# Tuning an antibody Fv against glycine cleavage system H protein

The target is the glycine cleavage system H protein of Devosia aurantiaca. Its modelled binding site spans strands, loops and nearby helices, mixing acidic side chains with nonpolar patches.

Target sequence: MTTKFTQDHEYIRIEGSTGIVGITNYAQEQLGDIVFVELPAVGTVLKKGDEAAVVESVKAASEIYAPVSGEVVEVNSLLTDAPGTLNSDAENTGWMFKIAISEASEIEKLLDADGYAELTL

Starting heavy and light variable domains: VH: EVKLVESGGGLVKPGGSLKLSCTASGISLSNSYMSWVRQIPEKRLEWVASIGTAGIDLYPDSVKGRFTISRDNVRNILYLQMSSLRSEDTALYYCARGLRLSYWGQGTLVTVSS VL: DIVMTQAAFSNPVTLGTSASISCRSTKSISQNEIFRKLYWYLQKPGQSPQLLIYQFSPQSSGVPDRFSSSGSGTDFTLRISRVEAEDVGVYYCAQSHLSQLTFGGGTKLEIK

This is the structural model for those sequences.
């Protein structure tokens, strides 16, 4: 199980051919209290860098971009009812959507944990 | 196909009020982050208002307290209510969709002069 | 308070050659506040602005490969290879901070 990161503070946790996508704990700290999450529809086909979701906090909003190309196969409906889950547990129960990865070579361009840690310094 | 059409611009005296409209098609405003951006001819662009899907509105200090962004999700129309207008508010006003302003209308001209 | 600075005119270029447009920010785009959003817009004569580049990914908006963006810290460059007549217009950089945008003054592309 491998976790990769984008320059936009998204993570993707690789489980076979499926990626579990969310925002990092660093990102939720910077956004502040999250009041709304818009998730993609299941079946949506995304190209790397496409807008996949939107997170709105009391002070700002941010688009969440697809870290890799693929099809959305599952979304975390808990976030619709309880968007504050992103503040309390972004990297575990606060996952946002699952993507069936169509271009595995795109994973090579993503940051590993050390590269991401340097981004946040 | 996303299409945004602004209207409601015109000539108004300083201290006056004006309400701009932006009619949207090809998107639902209930699911859109929307903004107003103005441009003084041959000069810089200036962001003046945004409204998120959750209804949180944002403004720069230059217009805060004078401008109000709102929307009617049933009619799919975005509004900018402007009051206490000044000559420096004279500009072409665009509505735009998305956090990265991916779609722009053609603008509606507001002229504030005595 | 962030100011984005651009020269009002590019160096004139011959069709088919390369052009570069510079943009400078008074403060570095902060990675610590999840603000890494740099934008480039083109306003062709008589038209509204259009998004060219979000960060460094022109292809995601249908923009030709010949447009690219680079830079770091406070200095950013838009590069146009093989300039075409349709590229004429004013190029704006912009930076987002807490969902509030600040635009540069625009650089007019001049062709000889």
């Amino acid at each position: 199980m491998t976790t990769k990161f984008t320059q936009d503070h998204e993570y993707i946790r690789i489980e076979g051919s499926t990626g579990i996508v969310g925002i990092t704990n660093y990102a939720q700290e910077q956004l502040g209290d999250i009041v709304f999450v818009e998730l993609p529809a299941v079946g949506t086909v995304l190209k790397k860098g496409d807008e996949a979701a939107v997170v709105e906090s009391v002070k700002a909003a941010s688009e969440i971009y697809a870290p890799v190309s693929g099809e959305v196969v599952e979304v975390n409906s808990l976030l619709t009812d309880a968007p504050g889950t992103l503040n309390s547990d972004a990297e575990n129960t606060g996952w946002m959507f699952k993507i069936a990865i169509s271009e595995a070579s795109e994973i090579e361009k993503l940051l590993d944990a050390d590269g991401y840690a340097e981004l946040t310094l | 196909e996303v299409k945004l059409v602004e209207s409601g611009g015109g000539l108004v005296k300083p201290g006056g009020s004006l309400k701009l409209s932006c009619t949207a098609s090809g998107i639902s405003l209930s699911n859109s982050y929307m903004s107003w951006v103005r441009q003084i001819p041959e000069k810089r662009l200036e962001w003046v208002a945004s409204i998120g899907t959750a209804g949180i509105d944002l403004y720069p200090d230059s217009v805060k307290g004078r401008f109000t962004i709102s929307r009617d999700n049933v009619r799919n129309i975005l509004y900018l209510q402007m009051s206490s207008l000044r000559s420096e508010d004279t500009a072409l006003y665009y509505c735009a969709r998305g956090l990265r302003l991916s779609y722009w209308g053609q603008g509606t001209l507001v002229t504030v002069s005595s | 308070d962030i100011v984005m600075t651009q020269a009002a005119f590019s160096n004139p270029v011959t069709l088919g050659t390369s052009a570069s447009i510079s943009c400078r920010s008074t403060k570095s785009i902060s990675q610590n506040e999840i603000f890494r959003k740099l934008y480039w817009y083109l306003q062709k004569p008589g038209q509204s602005p259009q998004l060219l580049i979000y960060q460094f990914s022109p292809q995601s908006s249908g923009v030709p490969d010949r447009f690219s963006s680079s830079g770091s810290g406070t200095d950013f460059t838009l590069r146009i290879s093989r300039v075409e007549a349709e590229d004429v217009g004013v190029y704006y950089c912009a930076q987002s901070h807490l969902s509030q945008l600040t635009f540069g003054g625009g650089t007019k592309l001049e062709i000889k």

Numbering runs sequentially along each chain, without an antibody scheme. All structures and changes in binding described here are computed, not measured.

At the start, the heavy chain meets target Phe36 and several residues from Glu56 to Tyr65. The light chain's first complementarity-determining region, CDR-L1, lies against target His9, Leu119 and helical residues between Tyr26 and Leu31. Each trial makes one replacement in the current lead, the best design so far.

## Trial 1: heavy G52K

Heavy Gly52, in CDR-H2, only grazes target Glu56. Swap in G52K and the Fv is predicted to end up a weaker binder. The variant has no reliably modelled pose, so its contacts are unknown. A long lysine may not fit where there was no side chain.

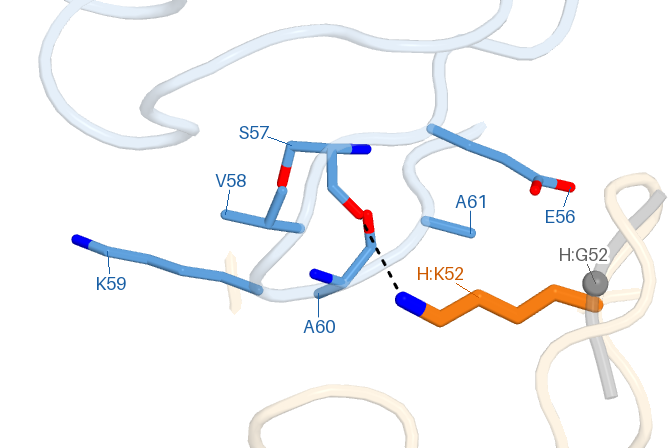
Heavy G52K, with the old residue gray, the new one orange and target Glu56 through Ala61 blue. In every panel, a dashed line is a polar contact in that particular model; the discussion ignores those that don't recur across predictions.

## Trial 2: heavy L99T

Heavy Leu99, in CDR-H3, rests against target Ala61, Ser62 and Glu63. Applied to the current lead, L99T is predicted to be neutral for binding, and it is not kept.

Threonine loses the Ser62 contact but hydrogen-bonds to Glu63 through both backbone and side chain, while heavy Arg97 gains a salt bridge to target Glu51. The polar gains may offset the lost packing.

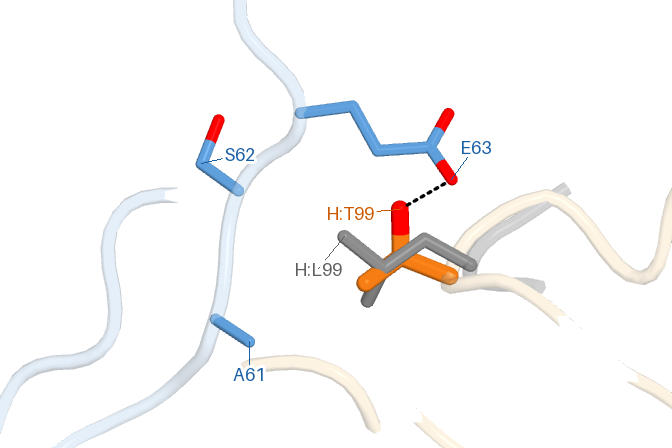
Heavy L99T beside target Ala61, Ser62 and Glu63.

## Trial 3: heavy R100V

Heavy Arg100, also in CDR-H3, forms a salt bridge with target Glu63 and leans on target Tyr65. As far as predicted binding goes, R100V is detrimental. No dependable pose emerges, but valine has neither the charge nor the reach to pair with glutamate, which probably explains the loss.

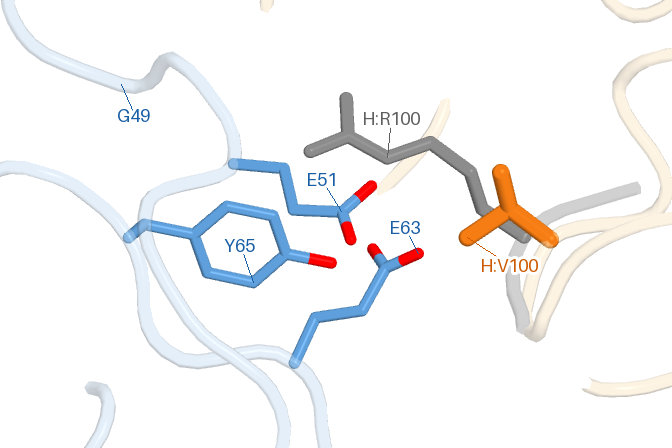
Heavy R100V with target Gly49, Glu51, Glu63 and Tyr65.

## Trial 4: light E33N

Light Glu33, in CDR-L1, makes no lasting contact with the target. The E33N variant, set against the current lead, is modelled as an equivalent binder and is set aside. Asparagine finds no steady partner either, suggesting that this charge matters little.

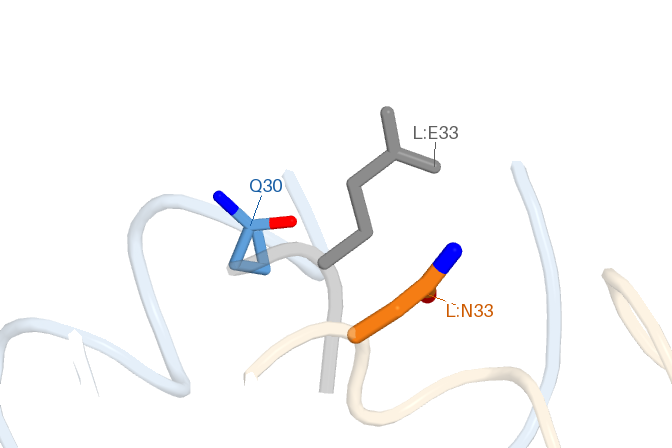
Light E33N with target Gln30.

## Trial 5: light Q31V

Light Gln31, in the same loop, touches target Leu119. The computed outcome of Q31V is essentially no change in binding, so glutamine stays.

Valine still touches Leu119, and its backbone hydrogen-bonds to target His9, but light Ile34 loses contact with target Leu31. Gain and loss may cancel.

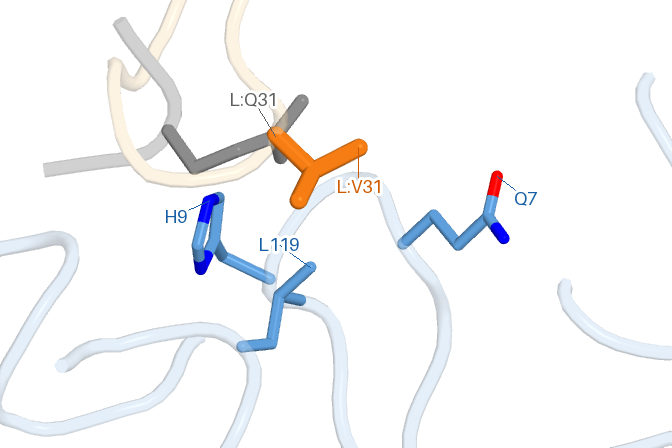
Light Q31V with target Gln7, His9 and Leu119.

## Trial 6: heavy G52N

This replacement puts a polar amide at heavy Gly52, which brushes target Glu56. If G52N is engineered into the Fv, the target is expected to find it a far looser partner.

The variant cannot be placed with confidence. Asparagine is shorter than lysine and uncharged, yet fares worse, so length and charge alone seem not to be the problem.

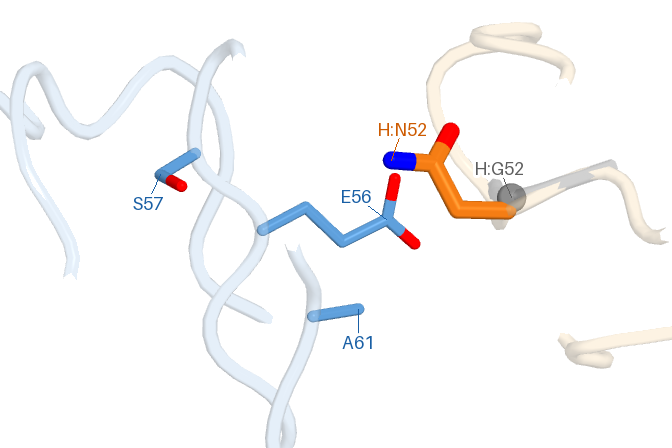
Heavy G52N laid onto the earlier design's pose, with target Glu56, Ser57 and Ala61.

## Trial 7: light P58I

Light Pro58, in CDR-L2, has no consistent contact with the target. Swap in P58I and the Fv ends up a much stronger predicted binder. This variant becomes the current lead.

Isoleucine settles against target Gly49, and contacts shift elsewhere. Heavy Arg100 gains a salt bridge to target Glu51, light Gln31 hydrogen-bonds to target Asp8, and the backbone of light Asn32 bonds to target His9. Two packing contacts disappear: heavy Arg100 with target Tyr65, and light Ile34 with target Leu31.

Glycine leaves its backbone accessible to a nonpolar neighbor, and removing proline may relax the binder's loop. The large gain plausibly reflects the whole Fv seating better.

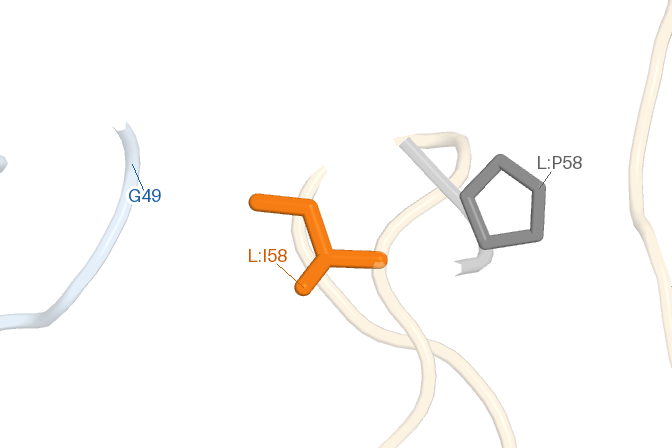
Light P58I beside target Gly49.

## Trial 8: heavy G52L

In the new lead, heavy Gly52 still only skims target Glu56. Applied to this binder, G52L is predicted to be detrimental to binding.

Leucine presses against target Glu56 and Ala61, while heavy Leu99 reaches target Val54 and light Ser99 reaches target Ala60. Added contacts need not be favorable: leucine may crowd the loop or shield the Glu56 carboxylate from water.

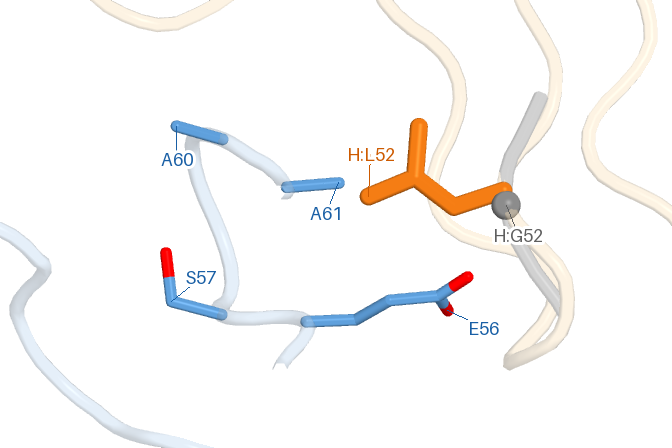
Heavy G52L with target Glu56, Ser57, Ala60 and Ala61.

## Trial 9: light F35S

Light Phe35, in CDR-L1, lies against target Ala27, Gln30, Leu31 and Ser62. As far as modelled binding goes, F35S is strongly detrimental.

Serine makes only glancing contact with target Leu31 and Ala60 through Ser62, although light Ile34 regains its contact with Leu31. The aromatic ring probably fills a space between helix and strand that a small polar group leaves empty.

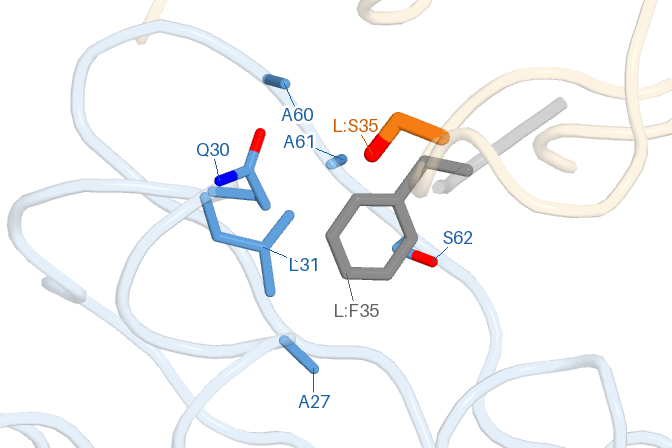
Light F35S with target Ala27, Gln30, Leu31 and Ala60 through Ser62.

## Trial 10: heavy G52V

Here a branched nonpolar residue replaces heavy Gly52, with its faint contact to target Glu56. The G52V variant, set against the current lead, is predicted to be a far weaker binder.

Valine meets target Glu56 and Ala61, and heavy Arg100 loses its packing against target Glu63. Charged, polar and nonpolar replacements all lose here, suggesting that the loop needs glycine's small size or backbone freedom.

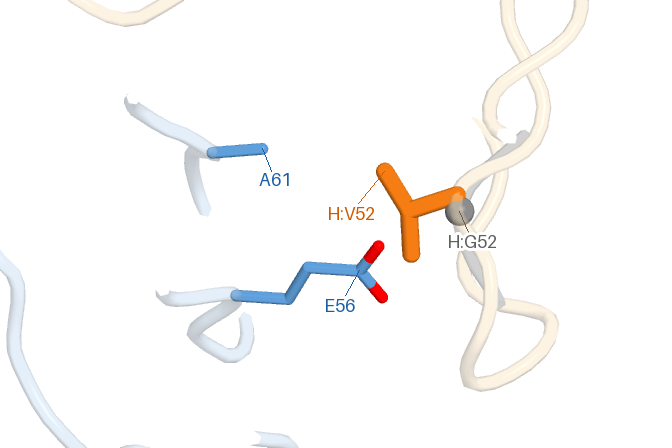
Heavy G52V beside target Glu56 and Ala61.

## Trial 11: light I34L

Light Ile34, in CDR-L1, nestles among target His9, Tyr26, Ala27 and Gln30. The predicted outcome of I34L for engagement of the target is a loss. Leucine touches the same residues, so the contacts do not explain the result. Moving the side chain's branch point may worsen the fit.

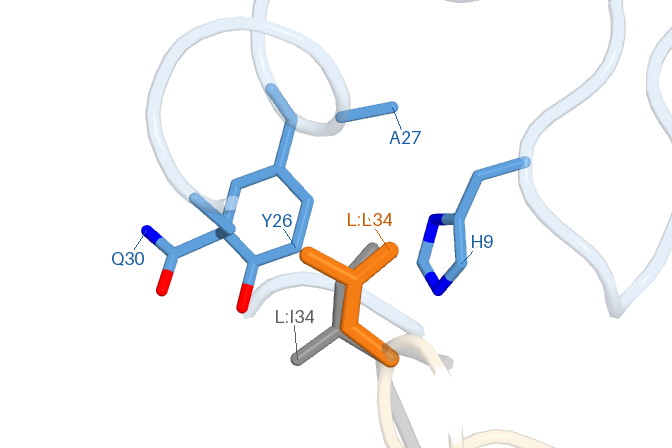
Light I34L with target His9, Tyr26, Ala27 and Gln30.

## Trial 12: heavy L99K

This replacement brings a positive charge to heavy Leu99, which sits on target Ala61, Ser62 and Glu63. If L99K is engineered in, the target is expected to find the Fv a much looser partner.

No trustworthy pose is available. Since threonine is tolerated, the cost may come from burying a long, charged side chain. A nearby glutamate does not guarantee a salt bridge.

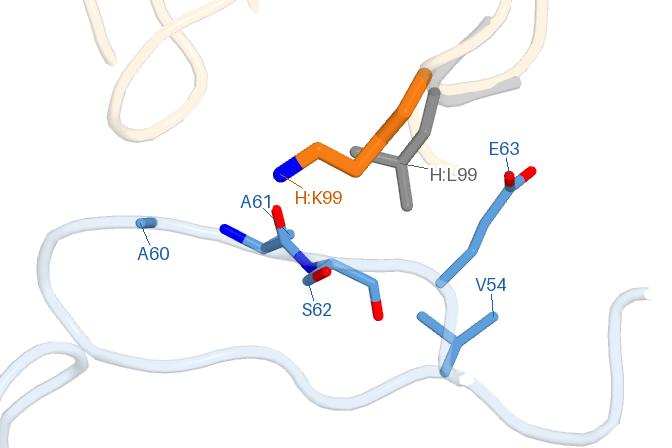
Heavy L99K laid onto the earlier design's pose, with target Val54 and Ala60 through Glu63.

## Trial 13: heavy L58K

Heavy Leu58, in CDR-H2, just reaches target Lys59. Swap in L58K and the Fv is predicted to bind much like the current lead, so leucine stays. The new lysine hydrogen-bonds to the backbone of Lys59, but competition from water or repulsion between like charges may erase the benefit.

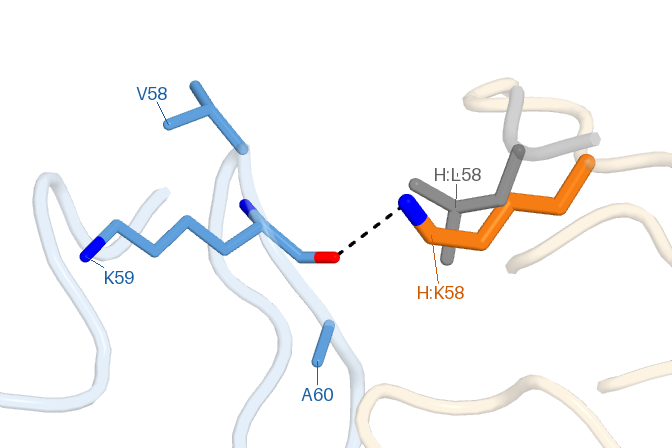
Heavy L58K with target Val58, Lys59 and Ala60.

## Trial 14: heavy T53A

Heavy Thr53, in CDR-H2, touches target Phe36 and hydrogen-bonds to target Glu56 through both backbone and side chain. Applied to the current lead, T53A is predicted to be beneficial for binding, and it is kept.

Alanine gives up the side-chain bond but retains the backbone bond and the Phe36 contact. That alone does not explain a gain. Perhaps the smaller residue lets the loop sit more snugly.

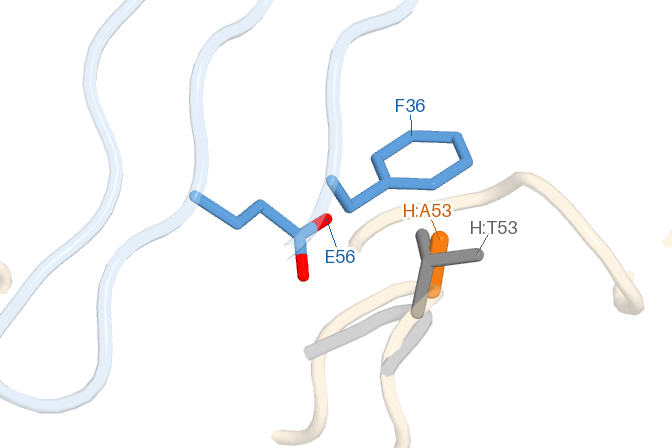
Heavy T53A beside target Phe36 and Glu56.

## The resulting design and what the target wants

The best design carries light P58I and heavy T53A. It is predicted to bind far better than the start, with a confidently modelled interface.

Final sequence: VH: EVKLVESGGGLVKPGGSLKLSCTASGISLSNSYMSWVRQIPEKRLEWVASIGAAGIDLYPDSVKGRFTISRDNVRNILYLQMSSLRSEDTALYYCARGLRLSYWGQGTLVTVSS VL: DIVMTQAAFSNPVTLGTSASISCRSTKSISQNEIFRKLYWYLQKPGQSPQLLIYQFSIQSSGVPDRFSSSGSGTDFTLRISRVEAEDVGVYYCAQSHLSQLTFGGGTKLEIK

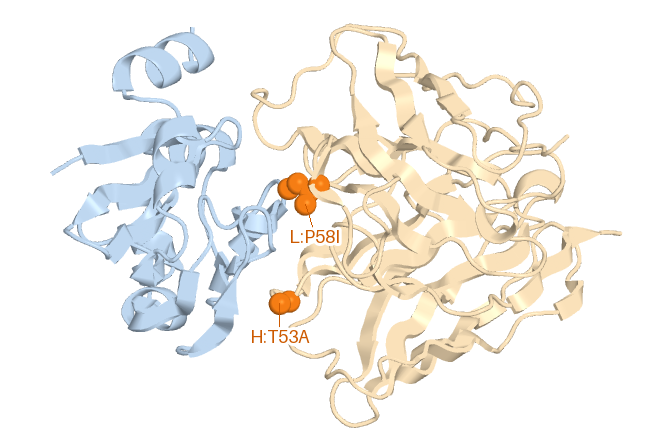
The whole final complex, with the target pale blue, the binder pale orange and the side chains from light P58I and heavy T53A as orange spheres.

On the heavy chain, the predictions favor a compact CDR-H2, with glycine at 52 and alanine at 53, where the backbones of residues 53 and 54 hydrogen-bond to target Glu56. In CDR-H3 they favor an uncharged residue at 99, leucine or threonine, and arginine at 100 to pair with target Glu51 and Glu63.

On the light chain, they favor well-fitted nonpolar side chains: isoleucine at 34 against target His9 and the adjacent helix, phenylalanine at 35 against target Leu31 and Ser62, and isoleucine at 58 against target Gly49. The replacements tried at light 31, light 33 and heavy 58 make little predicted difference.

The predictions disfavor adding a side chain at heavy 52, putting lysine at heavy 99, removing the arginine at heavy 100, shrinking light 35 to serine, and even exchanging light Ile34 for leucine. At this site, fit appears to count for more than an extra contact or hydrogen bond.